User: The target is a Peptidase M15A C-terminal domain-containing protein from Burkholderiales, possibly just one domain: MAIIPNQINHVQVQFGLNVHNSVDSNLLAFLLQTIRPNIVDGPTLSSIYISSLKDQHNLPSRHMQGAGKAVDISRINGMKMSMHYPGDPAVKQITDALQLAFENWEGRRENFGPLFKRKHGQSYPVSGHADHIHFSVD

The starting binder is a nanobody: QVQLVETGGGLVQPGGSLKLSCAASGSIISIATMGWYRQAPGKQRELVATMGIKGDTDSEDSVKGRFTISRDNAKNTVYLQMNSLKPEDTAVYYCNAFIFGPPSKSYWGQGTQVTVSS

Computed backbone of the complex, before any changes:
């Protein structure tokens, strides 16, 4: 387990209230390698927001504390994906780049987000909407 | 500097087949995540199928079992085999090459029209 820093390659990492920032070392390695200001050509990535999980009183939230196997990202440059994807070009391009990069990452499990929803490289038909990225590792 | 050119679109009857081609101007298909997207009138562009850099493929649920992405590295070309076509498959089909890096690069073709007449 490792701690997600509050800055990766000069990109600010903001956390939602009560977000557990301890994560599997493979998932942290993905973030450290991928999060950077020039992740795409054109728009600059300045910040990401790692959101808290909703409705945790009825879910096994202790999986998050003990496992650290997932991360949810809901904002790019302060802009919520729920409001700005796909309409804002920076939000769309950077969000898509994150999902495409993770889909090639060794040990990826769930890759859910606005572009596609996959588990272990296969389309995973979950009902839902493009309001955040969810990455998990084995 | 990468150019992608789609060919093979056209008019086809429901239940028919088409094979789209995406020729790249450079030898990039082995280092890119290749993708086929489509955009129907009045709708947003949507992902149809991808091929990762290791050659792994997947198609989205709406076309799974009917559409298959493939490549020919010697010809620097990616294909989309479309079988059992339905009127709802009518769209402009775009090839995309995504190369992760600082910065990541995304290259798009001009698109090719596929029309499935009902």
């Amino acid at each position: 387990m490792a701690i997600i820093p509050n800055q990766i390659n000069h990109v600010q990492v903001q956390f939602g209230l009560n977000v557990h920032n301890s994560v599997d070392s493979n998932l942290l390695a993905f973030l450290l390698q991928t999060i950077r200001p020039n992740i795409v050509d054109g728009p600059t990535l300045s910040s990401i927001y790692i959101s808290s999980l909703k409705d945790q009183h009825n879910l096994p939230s202790r999986h998050m504390q003990g496992a650290g196997k997932a991360v949810d990202i809901s904002r790019i440059n302060g802009m919520k994906m729920s409001m700005h994807y796909p309409g804002d070009p920076a939000v769309k391009q950077i969000t898509d780049a994150l999902q495409l990069a993770f889909e090639n990452w060794e040990g990826r499990r769930e890759n859910f987000g606005p572009l596609f929803k996959r588990k272990h490289g296969q389309s995973y038909p979950v009902s839902g909407h493009a309001d955040h990225i969810h990455f998990s590792v084995d | 500097q990468v150019q992608l050119v789609e060919t093979g679109g056209g008019l086809v009857q429901p239940g028919g087949s088409l094979k789209l081609s995406c020729a790249a101007s450079g030898s990039i298909i082995s280092i890119a995540t290749m993708g086929w997207y489509r955009q129907a009138p009045g709708k947003q562009r949507e992902l149809v199928a991808t091929m990762g850099i290791k050659g792994d493929t997947d198609s989205e649920d709406s076309v799974k079992g009917r559409f298959t992405i493939s490549r020919d590295n010697a010809k620097n070309t990616v294909y989309l085999q479309m079988n059992s076509l339905k009127p709802e498959d009518t769209a402009v089909y775009y090839c995309n090459a995504f190369i992760f890096g600082p910065p990541s690069k995304s290259y798009w073709g001009q698109g090719t029209q596929v029309t499935v007449s009902s």

Where do they meet?

Model: The binder's CDR3 loop lies against a target helix bearing Ala97, Leu100 and Ala101, and pairs with the backbone of target loop residues Ile39 and Asp41. CDR2 meets a charged patch around target Arg108 and Arg118. Numbering is sequential along each chain, not by antibody convention. All structures and outcomes here are computed, not measured.

User: What happens with binder mutations Lys54Trp and Phe98Leu?

Model: Lys54 in CDR2 forms a salt bridge with target Glu106, and Phe98 in CDR3 rests on target Ala97 and Leu100. The pair is predicted to be deleterious. No reliable pose emerges, but losing a charge pair or shrinking the helix contact could be responsible.

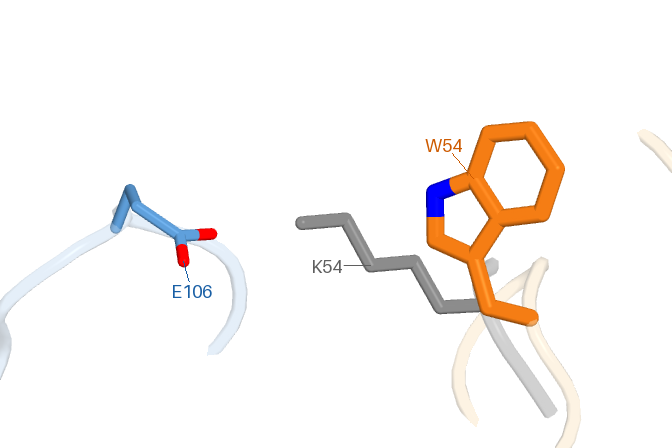
Lys54Trp is overlaid on the earlier pose near target Glu106, with the old side chain gray, the new one orange and the target blue. These views use one predicted model apiece and draw its polar contacts as dashes; the text goes by what most predictions agree on, which may be fewer bonds.

User: And Ser59Asp with Phe98Ile?

Model: The backbone of Ser59 in CDR2 hydrogen-bonds to target Ser123, while Phe98 covers the helix. This design scores below the start. Its placement is uncertain; perhaps isoleucine cannot cover the surface that a flat ring does.

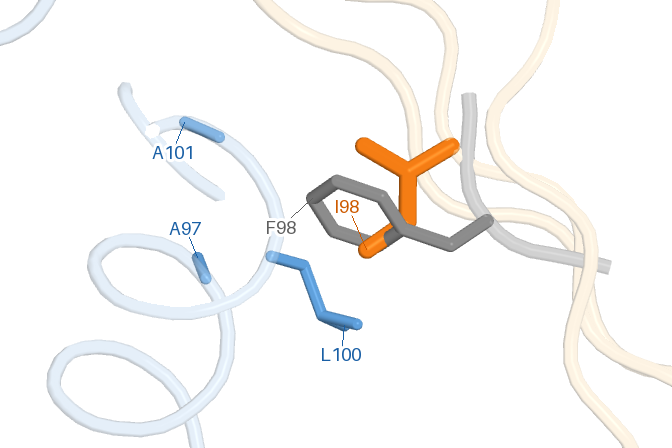
Phe98Ile is shown with target Ala97, Leu100 and Ala101.

User: What about Gly52Lys and Asp58Glu, both in CDR2?

Model: Gly52 grazes target Asn104. Asp58 pairs with target Arg118 and contacts Gln122 and Ser123. The mutations are predicted to weaken binding. The model cannot settle on a pose, though lysine's positive charge may suit this arginine-bearing patch poorly.

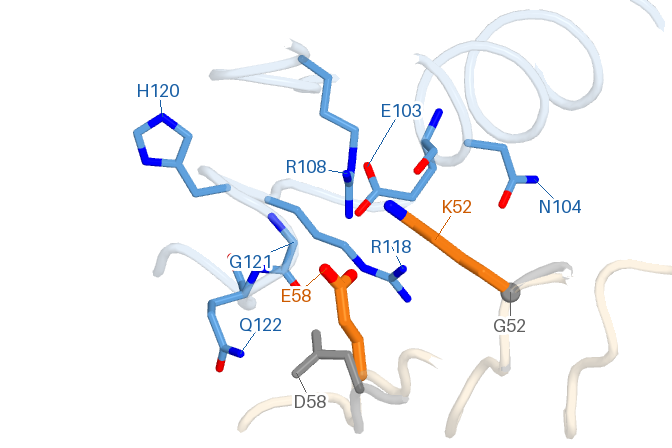
Gly52Lys and Asp58Glu are overlaid on the earlier pose near target Asn104, Arg108 and Arg118.

User: How do Ile53Leu and Ser104Thr fare?

Model: Ile53 in CDR2 only brushes target Asn104, while binder Ser104 in CDR3 makes the backbone pairing with target Ile39 and Asp41. The result is inferior by the score, with no dependable pose. Threonine branches close to the backbone and might crowd that pairing.

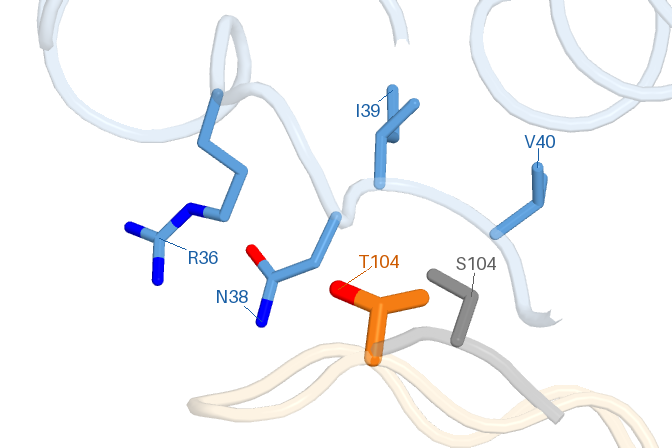
Ser104Thr appears beside target Asn38, Ile39 and Val40.

User: Suppose Ser104Thr comes with Phe98Tyr instead?

Model: The original residues hold the target's loop and helix, respectively. This combination is also predicted to be damaging. Its geometry is unresolved, but tyrosine may push a hydroxyl into a nonpolar contact, or threonine may be the problem.

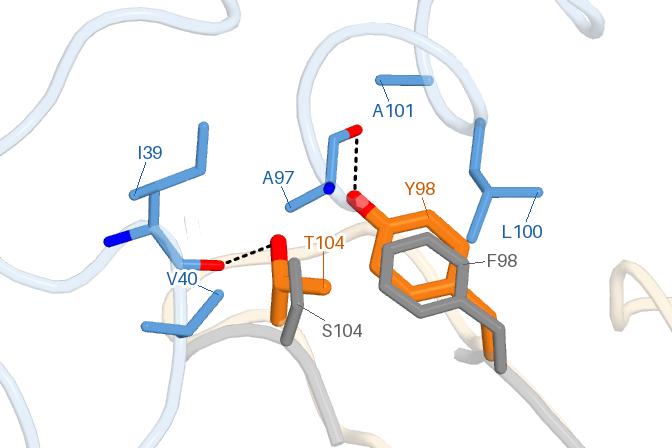
Ser104Thr and Phe98Tyr are shown with target Ile39, Ala97 and Leu100.

User: What do Thr50Lys and Pro103Val do?

Model: Thr50 in CDR2 hydrogen-bonds to target Arg118, and Pro103 in CDR3 leans on target Asn38. The design scores below the start and cannot be placed reliably. Lysine could repel the arginine, and replacing proline could loosen CDR3.

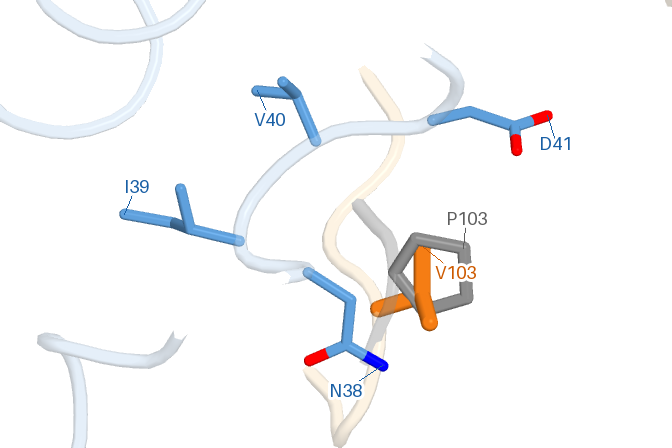
Pro103Val is drawn with target Asn38 through Asp41.

User: And Gly52Phe with Phe100Leu?

Model: Gly52 offers only its glancing contact with target Asn104, while Phe100 in CDR3 sits against target Thr34 and Ala101. The pair is predicted to be strongly beneficial and gives the new working design.

The pose shifts. Phe52 lies against target Glu103, Phe116 and Arg118, and binder Leu100 touches target Ala101 and Asn104. Binder Thr33 trades a hydrogen bond to target Asn104 for contact with target Leu100, and binder Asp56, previously paired with target Arg108, now pairs with Arg118. Binder Leu47 loses target Phe116, and binder Thr50 loses its bond to Arg118. The new ring plausibly fills space that glycine leaves empty, though neither mutation can be credited alone.

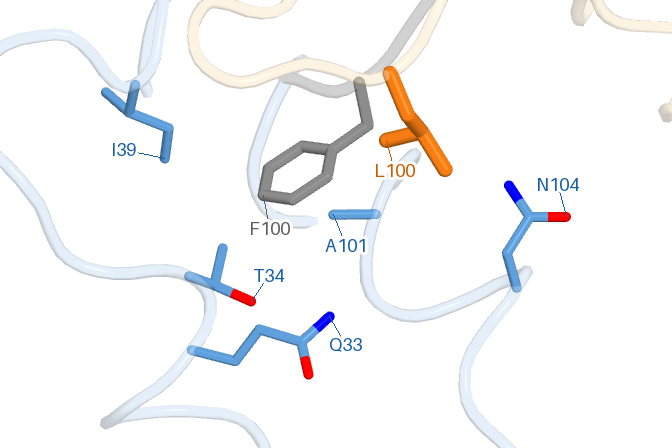
Phe100Leu is shown with target Thr34, Ala101 and Asn104.

User: From there, what about Asp56Ala and Asp58Glu?

Model: Both CDR2 aspartates form salt bridges with target Arg118, and Asp58 also touches target Ser123. This scores far below the working design. Glu58 keeps both contacts, but Ala56 has no steady partner, so the missing charge is a likely cause. Although binder Thr33 regains its hydrogen bond, CDR3 loses a backbone bond to target Ile39 and packing against Val40 and Asp41.

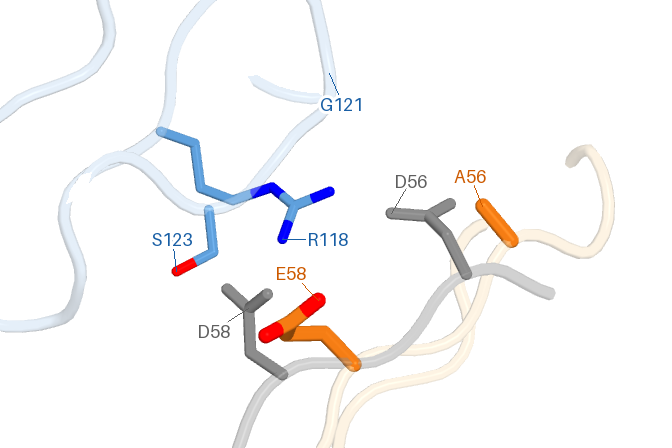
Asp56Ala and Asp58Glu appear with target Arg118, Gly121 and Ser123.

User: What if Asp58Glu accompanies Thr57Val?

Model: Thr57 in CDR2 just reaches target Arg118, the partner of Asp58. The change is predicted to be deleterious. Val57 makes no lasting contact, while Glu58 keeps the salt bridge and adds a hydrogen bond to target Ser123. Binder Leu100 loses target Asn104, but these contacts do not clearly explain the decline.

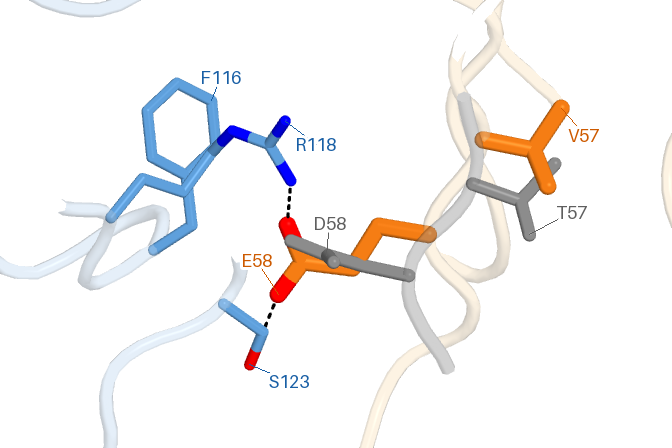
Thr57Val and Asp58Glu are drawn with target Phe116, Arg118 and Ser123.

User: How about Asp56Glu with Asp58Ile?

Model: These replace the two aspartates holding target Arg118. Binding is predicted to weaken greatly, and no trustworthy pose results. Isoleucine removes one negative charge, and the longer glutamate may misplace the other.

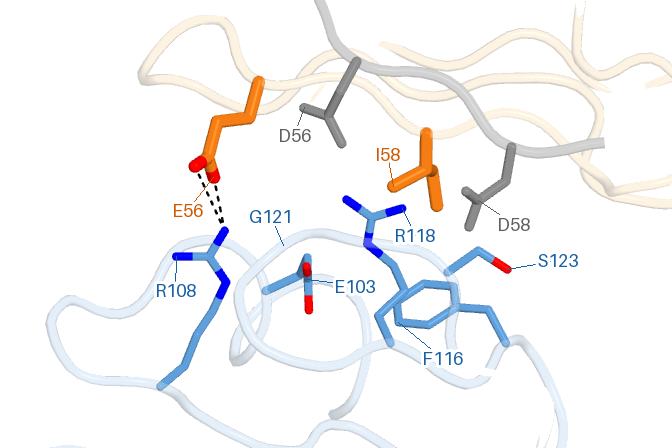
Asp56Glu and Asp58Ile are shown near target Arg108, Arg118 and Ser123.

User: And Asp56Val with Asp58Leu?

Model: The same salt bridges to target Arg118 are involved. This design is far inferior by the score. Its pose is uncertain, but neither nonpolar side chain can balance arginine's charge, which probably matters.

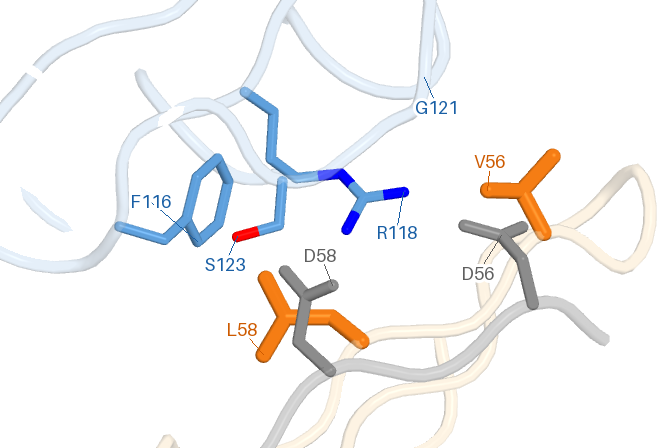
Asp56Val and Asp58Leu appear near target Phe116, Arg118 and Ser123.

User: What comes of Asp56Asn and Pro103Thr?

Model: Asp56 pairs with target Arg118, and Pro103 now lies along target Asn38, Val40 and Asp41. The mutations are predicted to be very damaging, leaving the placement unresolved. Asparagine keeps aspartate's shape without its charge, and threonine lacks proline's rigidity; either could contribute.

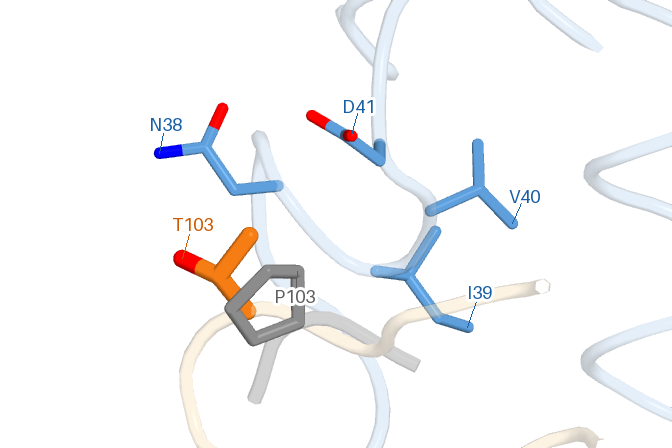
Pro103Thr is shown with target Asn38 through Asp41.

User: What about Asp56Gly with Pro102Leu?

Model: Asp56 supplies its salt bridge, and Pro102 in CDR3 rests on target Arg36. This scores below the working design. Leu102 retains that contact, whereas Gly56 hardly reaches target Arg118, suggesting that the lost salt bridge is the cost.

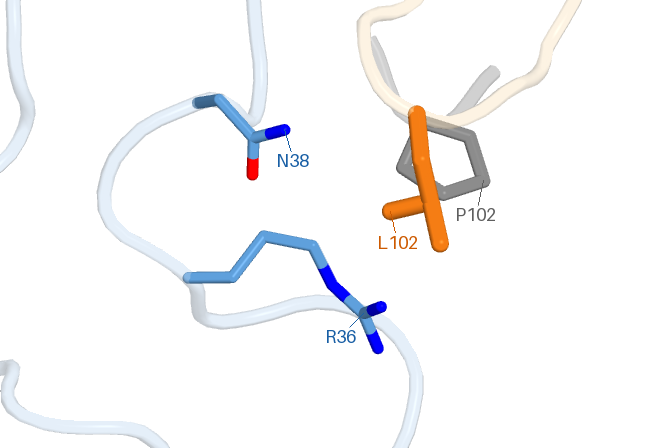
Pro102Leu is drawn beside target Arg36 and Asn38.

User: How do Ser104Asn and Ser106Asn fare?

Model: Ser104 bonds to the backbone of target Ile39 and Asp41, while Ser106, also in CDR3, has no consistent partner. Together the mutations are predicted to be advantageous, and both join the working design.

Binder Asn104 preserves those bonds, and Asn106 adds a backbone hydrogen bond to target Asp41, although binder Pro103 loses contact with that residue. The longer run of hydrogen bonds may explain the gain. Since the new bond uses the binder's backbone, the side chains may act by shaping the loop, and their separate effects are unknown.

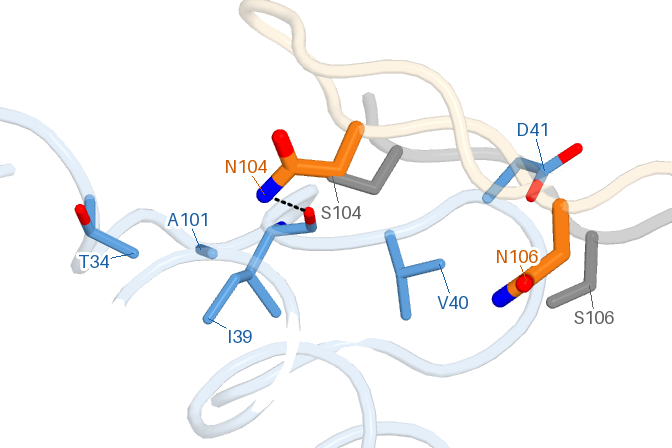
Ser104Asn and Ser106Asn appear with target Ile39, Val40 and Asp41.

User: And Pro102Asp with Pro103Asn?

Model: The prolines touch target Arg36 and Asn38, respectively. Replacing them is predicted to weaken binding sharply. No convincing pose is found; added loop flexibility may outweigh any attraction between aspartate and the arginine.

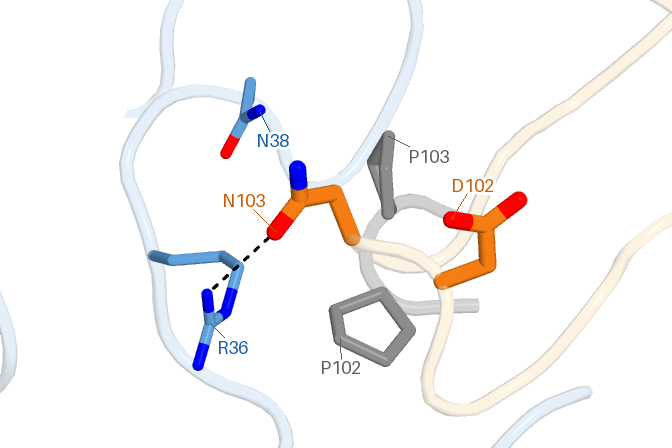
Pro102Asp and Pro103Asn are shown with target Arg36 and Asn38.

User: What happens with Phe52Leu and Pro103Ala?

Model: Phe52 spans target Glu103, Phe116 and Arg118, and Pro103 meets target Asn38. The result scores far below the working design and lacks a reliable pose. Leucine may cover less of the patch than the ring does, and alanine may relax CDR3.

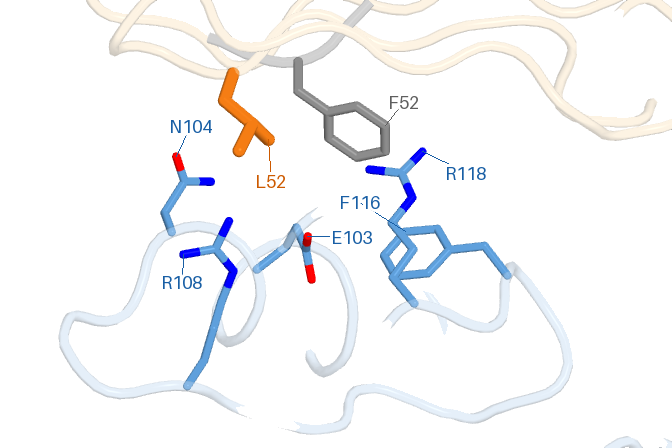
Phe52Leu is drawn with target Glu103, Phe116 and Arg118.

User: Which design is best overall?

Model: The one carrying Gly52Phe, Phe100Leu, Ser104Asn and Ser106Asn scores far above the start and has a confidently predicted interface: QVQLVETGGGLVQPGGSLKLSCAASGSIISIATMGWYRQAPGKQRELVATMFIKGDTDSEDSVKGRFTISRDNAKNTVYLQMNSLKPEDTAVYYCNAFILGPPNKNYWGQGTQVTVSS

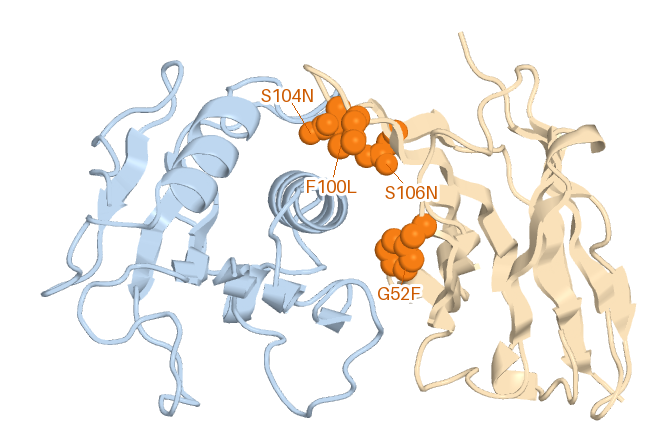
The final complex shows the target in pale blue and the binder in pale orange, with mutated side chains as orange spheres.

User: What does this target want from a binder?

Model: In CDR2, the predictions favor aspartates at 56 and 58 paired with target Arg118, plus an aromatic ring at 52 against target Glu103, Phe116 and Arg118. Over the target helix, they favor nonpolar binder residues Phe98 and Leu100. Along the target loop from Arg36 to Asp41, they favor binder prolines at 102 and 103, followed by asparagines at 104 and 106 making backbone hydrogen bonds.

They disfavor designs that remove the acidic pair's charges, put lysine at 50 or 52, replace Phe52, Phe98 or Pro103, or put threonine at 104. Because every design changes two residues at once, these preferences for individual positions remain inferences.